Scientist: An arginine near the end of the target chain stands out among the glutamates of its helix. The protein is glycine cleavage system H protein from Gloeobacter violaceus, and the binder is a nanobody.

The target sequence is: MALEYPEELKYLDSHEYLRVEGDTVVVGVTSYAVDQLGDIVFVSLPEEGDRINRGDSFGSIESVKAVEELYAPLSGTVLSVNTVAVEDPALIGSDPYGDGWLIKVRLADPADELGETMTAEEYRERVEG

The starting nanobody is: QVQLVESGGGMVQPGGSLRLSCAASGFRFKLYGMSWVRRAPGKGPEWVSTIIAFSVAIYYADSVKGRFTISRDNAKNTLYLQMNSLKPEDTALYYCARVELFFGMVRYADHWGQGTQVTVSS

This is the structural model for those sequences.
Amino acid sequence: MALEYPEELKYLDSHEYLRVEGDTVVVGVTSYAVDQLGDIVFVSLPEEGDRINRGDSFGSIESVKAVEELYAPLSGTVLSVNTVAVEDPALIGSDPYGDGWLIKVRLADPADELGETMTAEEYRERVEG
Amino acid sequence: QVQLVESGGGMVQPGGSLRLSCAASGFRFKLYGMSWVRRAPGKGPEWVSTIIAFSVAIYYADSVKGRFTISRDNAKNTLYLQMNSLKPEDTALYYCARVELFFGMVRYADHWGQGTQVTVSS
Repeated sequence: MALEYPEELKYLDSHEYLRVEGDTVVVGVTSYAVDQLGDIVFVSLPEEGDRINRGDSFGSIESVKAVEELYAPLSGTVLSVNTVAVEDPALIGSDPYGDGWLIKVRLADPADELGETMTAEEYRERVEG
Repeated sequence: QVQLVESGGGMVQPGGSLRLSCAASGFRFKLYGMSWVRRAPGKGPEWVSTIIAFSVAIYYADSVKGRFTISRDNAKNTLYLQMNSLKPEDTALYYCARVELFFGMVRYADHWGQGTQVTVSS
């Protein structure tokens, strides 16, 4: 069964998706990342008001297969954290693009932080061949 | 055939600068994350920097932050590493690598170049 990649999102080959809304971005994991992780059992996320810096860890995600660090693909200030997903991590796996989002970030310089990203078609080609 | 060819290495005094290039061919360069990895004499490989596809996210090893800048030119299929404020401990064979990522961590490199030697000494 083919995995879904909503056309309105932007994608990274590190397997985050970005939902861009002005100077804010919702960050989550793609359905491909969920498929690779398997059952998600724990997630650790920052707190509202925290500064995250590109390249640094901002949290972790644990599945039955592995524990992975979540590294910030962009810099900004955390506006919101999905506490529902922290309390029920399976939501990240079952609804990654909807209720399974991770953090919302305000970007100081959206043009600089976003640059170019993959479209859904480009991401599908990259991950499915 | 995927090919990666590094160039731009050489000898330089401490505090100097070099710009490395990696010419890529045989794949859709813009869709792949790329890394620089270095290997000093007698040591294993050490990750230096990663740039994701389309260059939005860039990651550096702590030892090179503020001194090295990774970049890419997707129109020319070329990866770059600008190295400033070079130190003797930067002496190594520098490799360009095509990488598979998972969240910002390199899972593996599936193709490597031959490397270009950088030597920093008085």

Colleague: Every structure and binding effect here is computed, not measured. That arginine is the target's Arg126. Numbering runs sequentially along each chain, without an antibody scheme, and all substitutions are in the binder.

Scientist: Take isoleucine in place of Leu31 and valine in place of Tyr32, in CDR1. Both original residues meet Arg126, and Leu31 also lies against target Met118, Glu122 and Glu125.

Colleague: Predicted binding is reduced. No reliable pose emerges, so I can only suggest that these beta-branched side chains fit poorly against the helix.

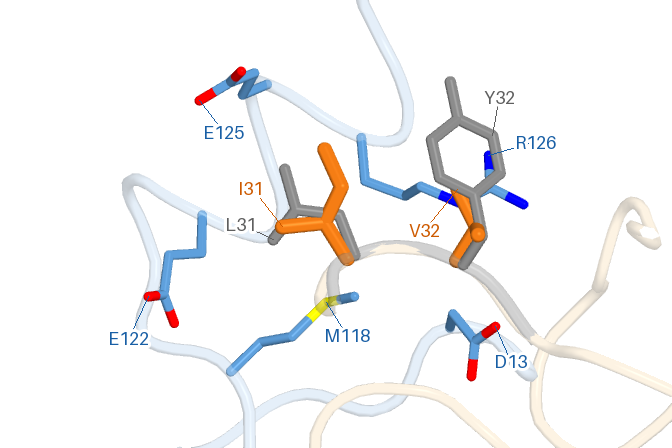
Isoleucine in place of Leu31 and valine in place of Tyr32, overlaid on the parent pose, with old side chains gray, new ones orange and target residues, including Met118 and Arg126, blue. Throughout, dashed lines are the polar contacts of just the one model drawn; the discussion ignores those that don't recur across predictions.

Scientist: What about isoleucine in place of Val56 in CDR2, with leucine in place of Phe103 in CDR3? Val56 touches target Arg54 and Thr117; Phe103 touches Val29, Ala33, Leu37 and Leu70.

Colleague: Computed binding goes up, making this the parent sequence for the next step. Ile56 adds target Leu12, perhaps burying more nonpolar surface. Leu103 settles against target Glu16 and Glu68, keeping a backbone hydrogen bond with Ser14. Either substitution could be responsible.

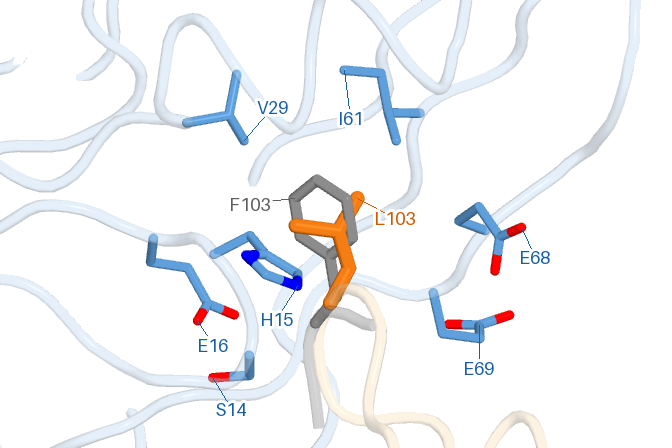
Leucine in place of Phe103, near target Ser14, Glu16 and Glu68.

Scientist: Suppose we put glutamine in place of that Leu103 and tyrosine in place of Gly104, which grazes target Ser14, Glu16 and Tyr71.

Colleague: The variant is predicted to bind far more weakly, and its placement is uncertain. The loop may need glycine's small size or backbone freedom, though the polar glutamine could also contribute.

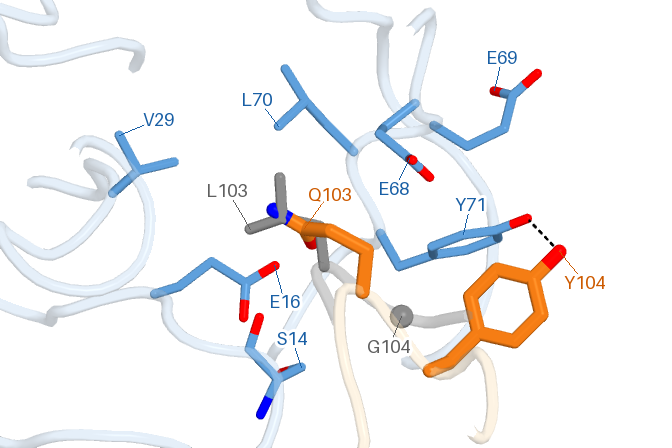
Glutamine in place of Leu103 and tyrosine in place of Gly104, near target Ser14, Glu16 and Tyr71.

Scientist: And serine in place of Tyr59, with proline in place of Leu101? In CDR2, Tyr59 rests on target Gly55 and Tyr71; in CDR3, Leu101 meets Ser14 and His15.

Colleague: That pair is computed to be unfavorable. Pro101 keeps the backbone hydrogen bond to His15 and touches target Asp13, but Ser59 makes no lasting contact. Losing the ring's packing may be the cost.

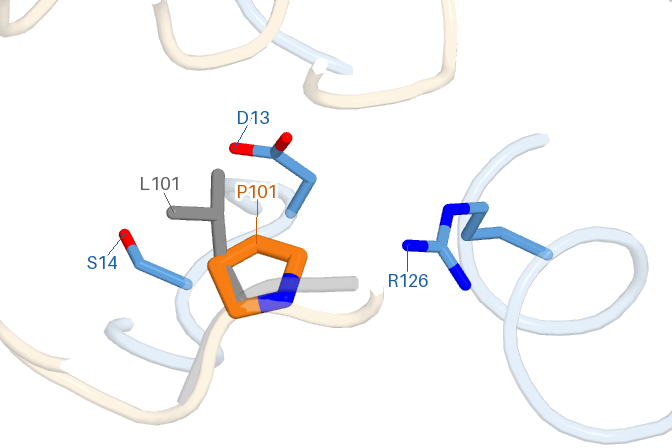
Proline in place of Leu101, near target Asp13, Ser14 and Arg126.

Scientist: Consider asparagine in place of Arg28 and tyrosine in place of Leu31, both in CDR1. Arg28 forms a salt bridge with target Glu125, while Leu31 covers Met118 and Glu122.

Colleague: Computed binding goes down. Asn28 has no steady partner, and Tyr31 keeps target Glu122 and Arg126 but loses Met118. Both charge pairing and nonpolar packing probably suffer.

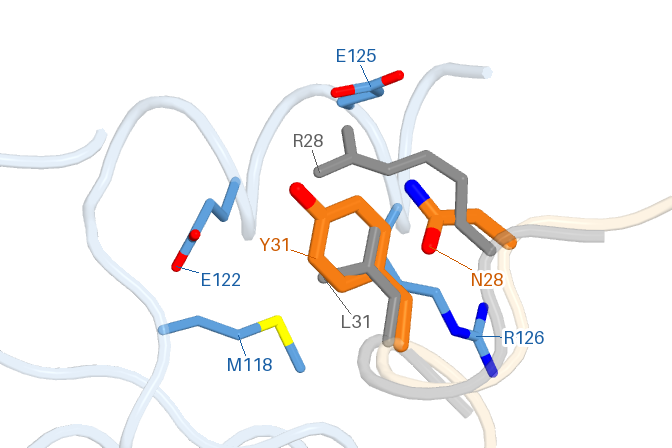
Asparagine in place of Arg28 and tyrosine in place of Leu31, near target Met118, Glu122 and Glu125.

Scientist: How does phenylalanine in place of Ala53 fare, with threonine in place of Gly104? The CDR2 alanine sits against target Asp13, and the glycine skims Ser14, Glu16 and Tyr71.

Colleague: Predicted binding is greatly reduced, with no dependable pose. Both substitutions add bulk close to the target, so crowding is plausible.

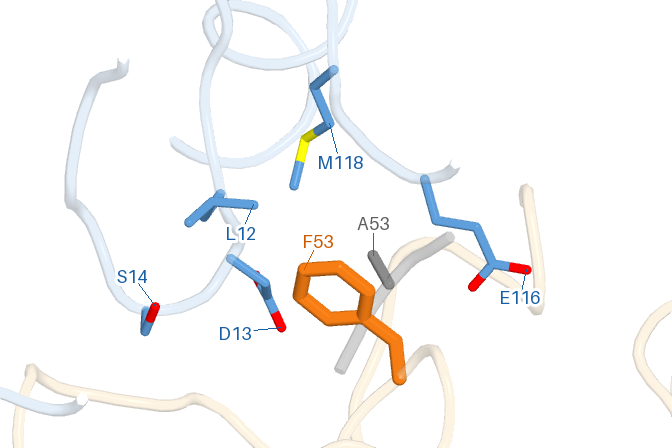
Phenylalanine in place of Ala53, near target Leu12, Asp13 and Met118.

Scientist: What of alanine in place of Gly33 in CDR1 and leucine in place of Arg107 in CDR3? The glycine's backbone bonds to target Asp13, and the arginine pairs with Glu68.

Colleague: This step is predicted to destabilize the complex. Ala33 keeps its hydrogen bond, while Leu107 loses touch with the target. The missing salt bridge may explain it, although the added methyl could matter too.

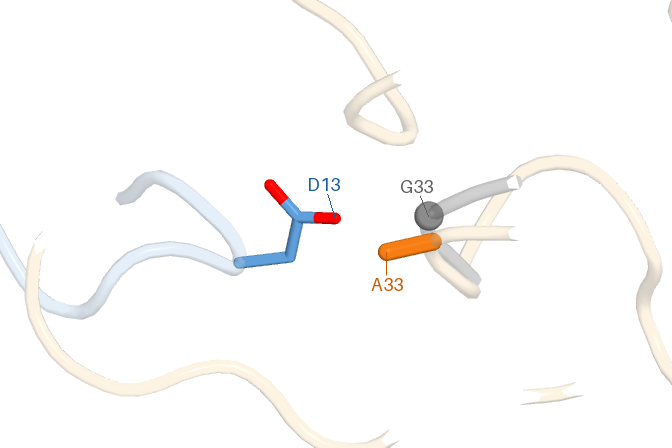
Alanine in place of Gly33, beside target Asp13.

Scientist: Then take arginine in place of Met105 and valine in place of Arg107. Met105 only brushes target Glu68, the partner of Arg107.

Colleague: Predicted binding is improved, and both substitutions join the parent sequence. Val107 makes no lasting contact, but Arg105 takes over the salt bridge, perhaps reaching the carboxylate from a better position.

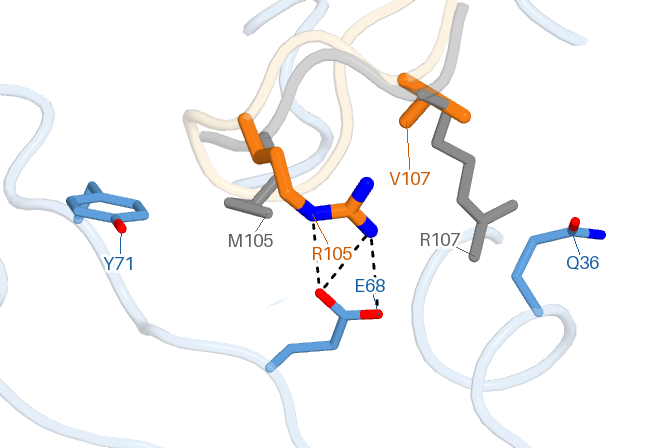
Arginine in place of Met105 and valine in place of Arg107, near target Gln36, Glu68 and Tyr71.

Scientist: What happens with lysine in place of Leu31 and histidine in place of Phe102? Leu31 lies by target Met118 and the Arg126 helix. Phe102, in CDR3, contacts target His15, Ala33, Gln36, Leu37 and Glu68.

Colleague: Computed binding goes down sharply, and the binder cannot be placed with confidence. Both positions may resent the cost of burying a polar group.

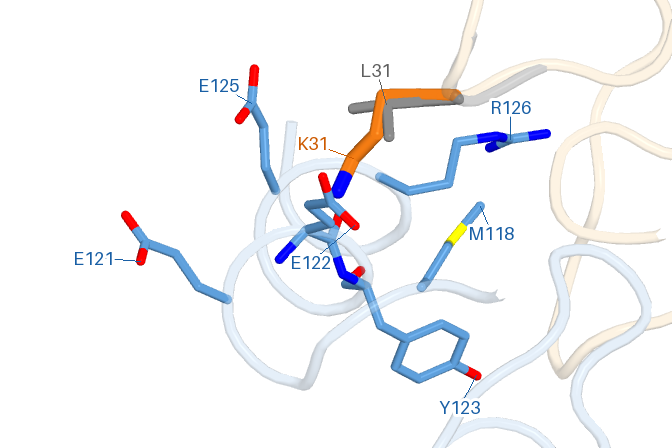
Lysine in place of Leu31, overlaid on the parent pose near target Met118, Glu122 and Arg126.

Scientist: And histidine in place of Phe54, with isoleucine in place of Gly104? Phe54, in CDR2, covers target Glu116, Thr117 and Met118; Gly104 still grazes Ser14, Glu16 and Tyr71.

Colleague: They are computed to be highly unfavorable. Without a trustworthy pose, lost hydrophobic packing and a crowded CDR3 are both only possibilities.

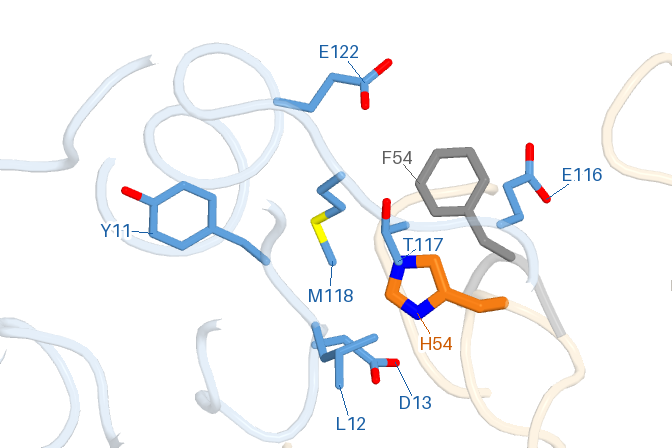
Histidine in place of Phe54, near target Glu116, Thr117 and Met118.

Scientist: Within CDR2, consider serine in place of Ile52 and tyrosine in place of Ala57. Ile52 just reaches target Asp13, and Ala57 lightly touches Arg54 and Pro73.

Colleague: This variant is predicted to bind more tightly and becomes the parent sequence. Ser52 remains marginal. Tyr57 nestles among target Ser14, Glu16, Gly55, Tyr71, Ala72 and Pro73, hydrogen bonding to Glu16 and the Tyr71 backbone. Its ring and hydroxyl probably fill unused space, outweighing losses such as the bond from binder Ile56 to target Arg54.

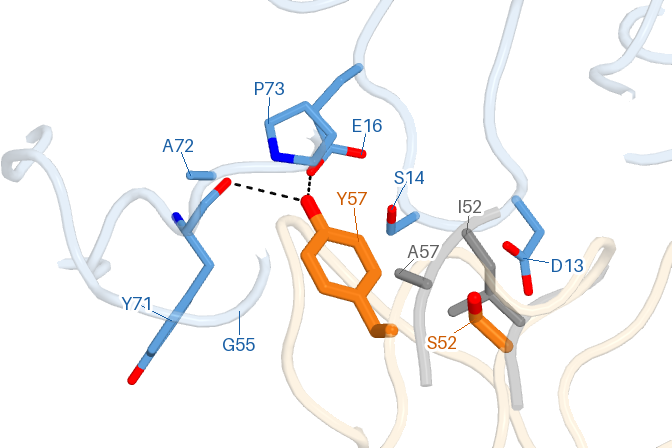
Serine in place of Ile52 and tyrosine in place of Ala57, near target Asp13, Glu16 and Tyr71.

Scientist: How about arginine in place of Ala53 and lysine in place of Arg105? The originals engage target Asp13 and Glu68, respectively.

Colleague: Predicted binding is reduced. Arg53 trades Asp13 for hydrogen bonds with target Glu116 and Thr117. Lys105 scarcely reaches Glu68, and binder Lys30 loses its salt bridge to target Glu122. The new bonds apparently fail to repay those losses.

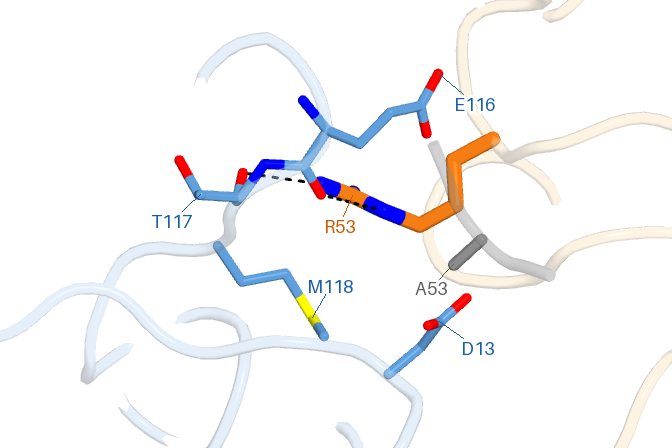
Arginine in place of Ala53, near target Asp13, Glu116 and Thr117.

Scientist: Suppose we have aspartate in place of Tyr32, which leans on target Arg126, and leucine in place of Gly104, beside target Ser14, Glu16 and Tyr71.

Colleague: That is predicted to destabilize the complex severely, leaving no clear pose. Aspartate could in principle pair with arginine, but it gives up the ring's broad surface, and leucine may crowd CDR3.

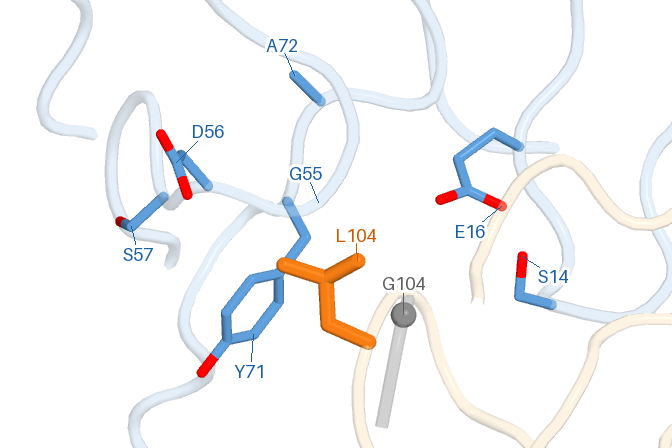
Leucine in place of Gly104, overlaid on the parent pose near target Ser14, Glu16 and Tyr71.

Scientist: What about isoleucine in place of Leu31 with tyrosine in place of Phe102? Leu31 touches target Met118, Glu122 and Arg126; Phe102 occupies the patch around target Ala33 and Leu37.

Colleague: Computed binding goes down a long way. Yet both positions keep their partners, and Tyr102 adds a hydrogen bond to the Ala33 backbone. The contacts do not explain this result.

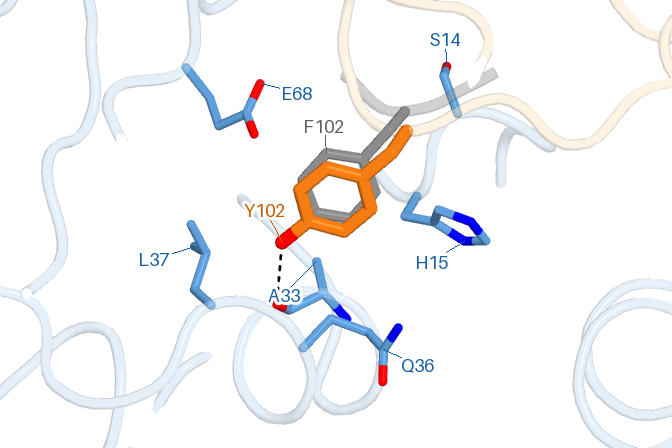
Tyrosine in place of Phe102, near target Ala33, Gln36 and Leu37.

Scientist: And arginine in place of Lys30, with leucine in place of Phe102? The CDR1 lysine pairs with target Glu122, and the phenylalanine covers that same patch.

Colleague: The pair is computed to be favorable, and both enter the parent sequence. Arg30 bridges target Glu116 and Glu122 and bonds to the Thr117 backbone, plausibly because its broad guanidinium can serve several partners. Leu102 retains target Ala33, Gln36 and Leu37, so a ring seems dispensable there. Their contributions cannot be separated.

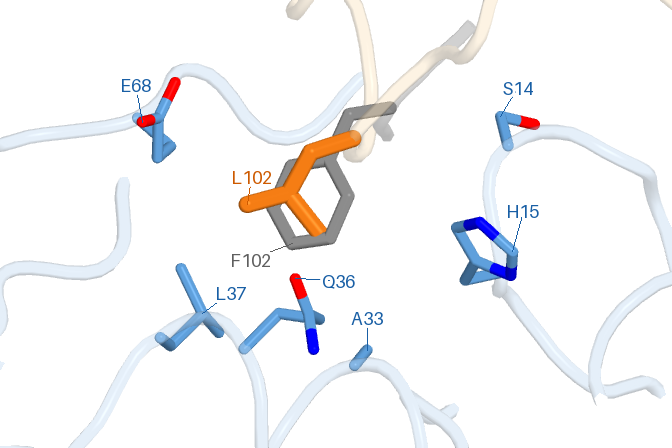
Leucine in place of Phe102, near target Ala33, Gln36 and Leu37.

Scientist: Take glutamine in place of Arg30 and asparagine in place of Arg105. The first arginine pairs with target Glu116 and Glu122, the second with Glu68.

Colleague: The binder is predicted to bind more weakly. Gln30 finds no stable contact, while Asn105 touches target Glu68 and Tyr71 and bonds to the Glu69 backbone. Neutral amides probably cannot replace the salt bridges.

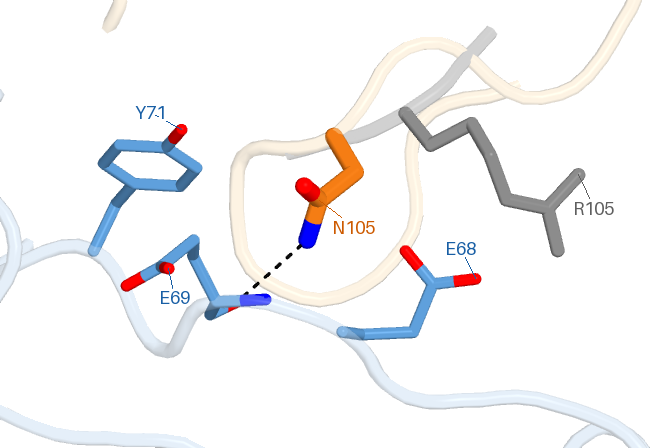
Asparagine in place of Arg105, near target Glu68, Glu69 and Tyr71.

Scientist: What follows from proline in place of Arg30 and tryptophan in place of Tyr57? Arg30 holds those same glutamates, and Tyr57 bonds to target Glu16 and Tyr71.

Colleague: Predicted binding is much reduced. Pro30 disengages, and Trp57 keeps only Tyr71, through packing and a hydrogen bond. The lost charge and a ring too large for the tyrosine's niche may both contribute.

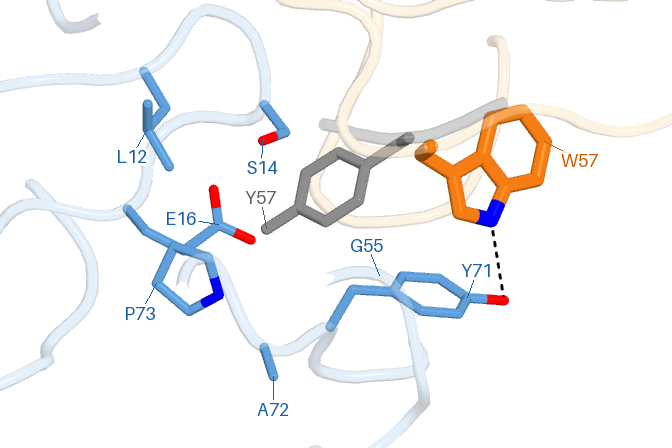
Tryptophan in place of Tyr57, near target Glu16, Gly55 and Tyr71.

Scientist: Which design comes out best overall?

Colleague: The current parent sequence, carrying Arg30, Ser52, Ile56, Tyr57, Leu102, Leu103, Arg105 and Val107. It has a confidently modelled interface and is predicted to bind far more tightly than the start.

Its sequence is: QVQLVESGGGMVQPGGSLRLSCAASGFRFRLYGMSWVRRAPGKGPEWVSTISAFSIYIYYADSVKGRFTISRDNAKNTLYLQMNSLKPEDTALYYCARVELLLGRVVYADHWGQGTQVTVSS

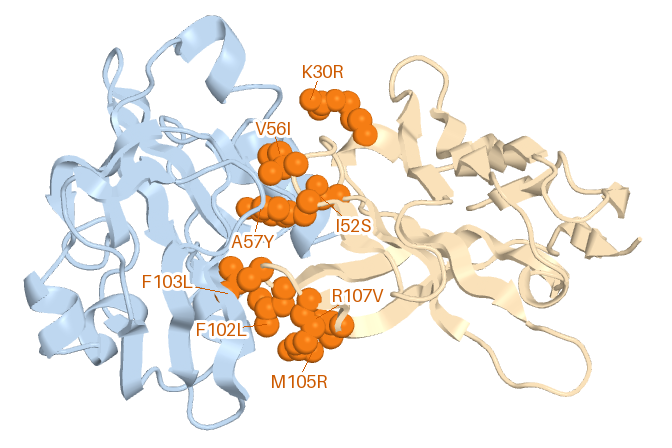
The whole final complex, with the target pale blue, the binder pale orange and side chains that differ from the start as orange spheres.

Scientist: So what does this target want from a binder?

Colleague: The predictions favor arginines facing its acidic patches: binder positions 28 and 30 toward target Glu116, Glu122 and Glu125, and position 105 toward Glu68. They favor tyrosine at binder position 57, combining packing with hydrogen bonds to target Glu16 and Tyr71. Nonpolar and aromatic side chains supply further packing: binder Leu31 and Tyr32 around target Arg126, Phe54 and Ile56 by target Leu12, and Leu102 on target Ala33 and Leu37. Binder Glu100 pairs with Arg126, while the backbones of Gly33, Ala53, Leu101 and Leu103 hold the target's Asp13 to His15 stretch.

They disfavor enlarging binder Gly104 or Ala53, replacing Leu31 or Tyr32, putting polar rings at 54 or 102, and removing a salt bridge without supplying another. Since every step changes two residues, each preference for a single position remains an inference.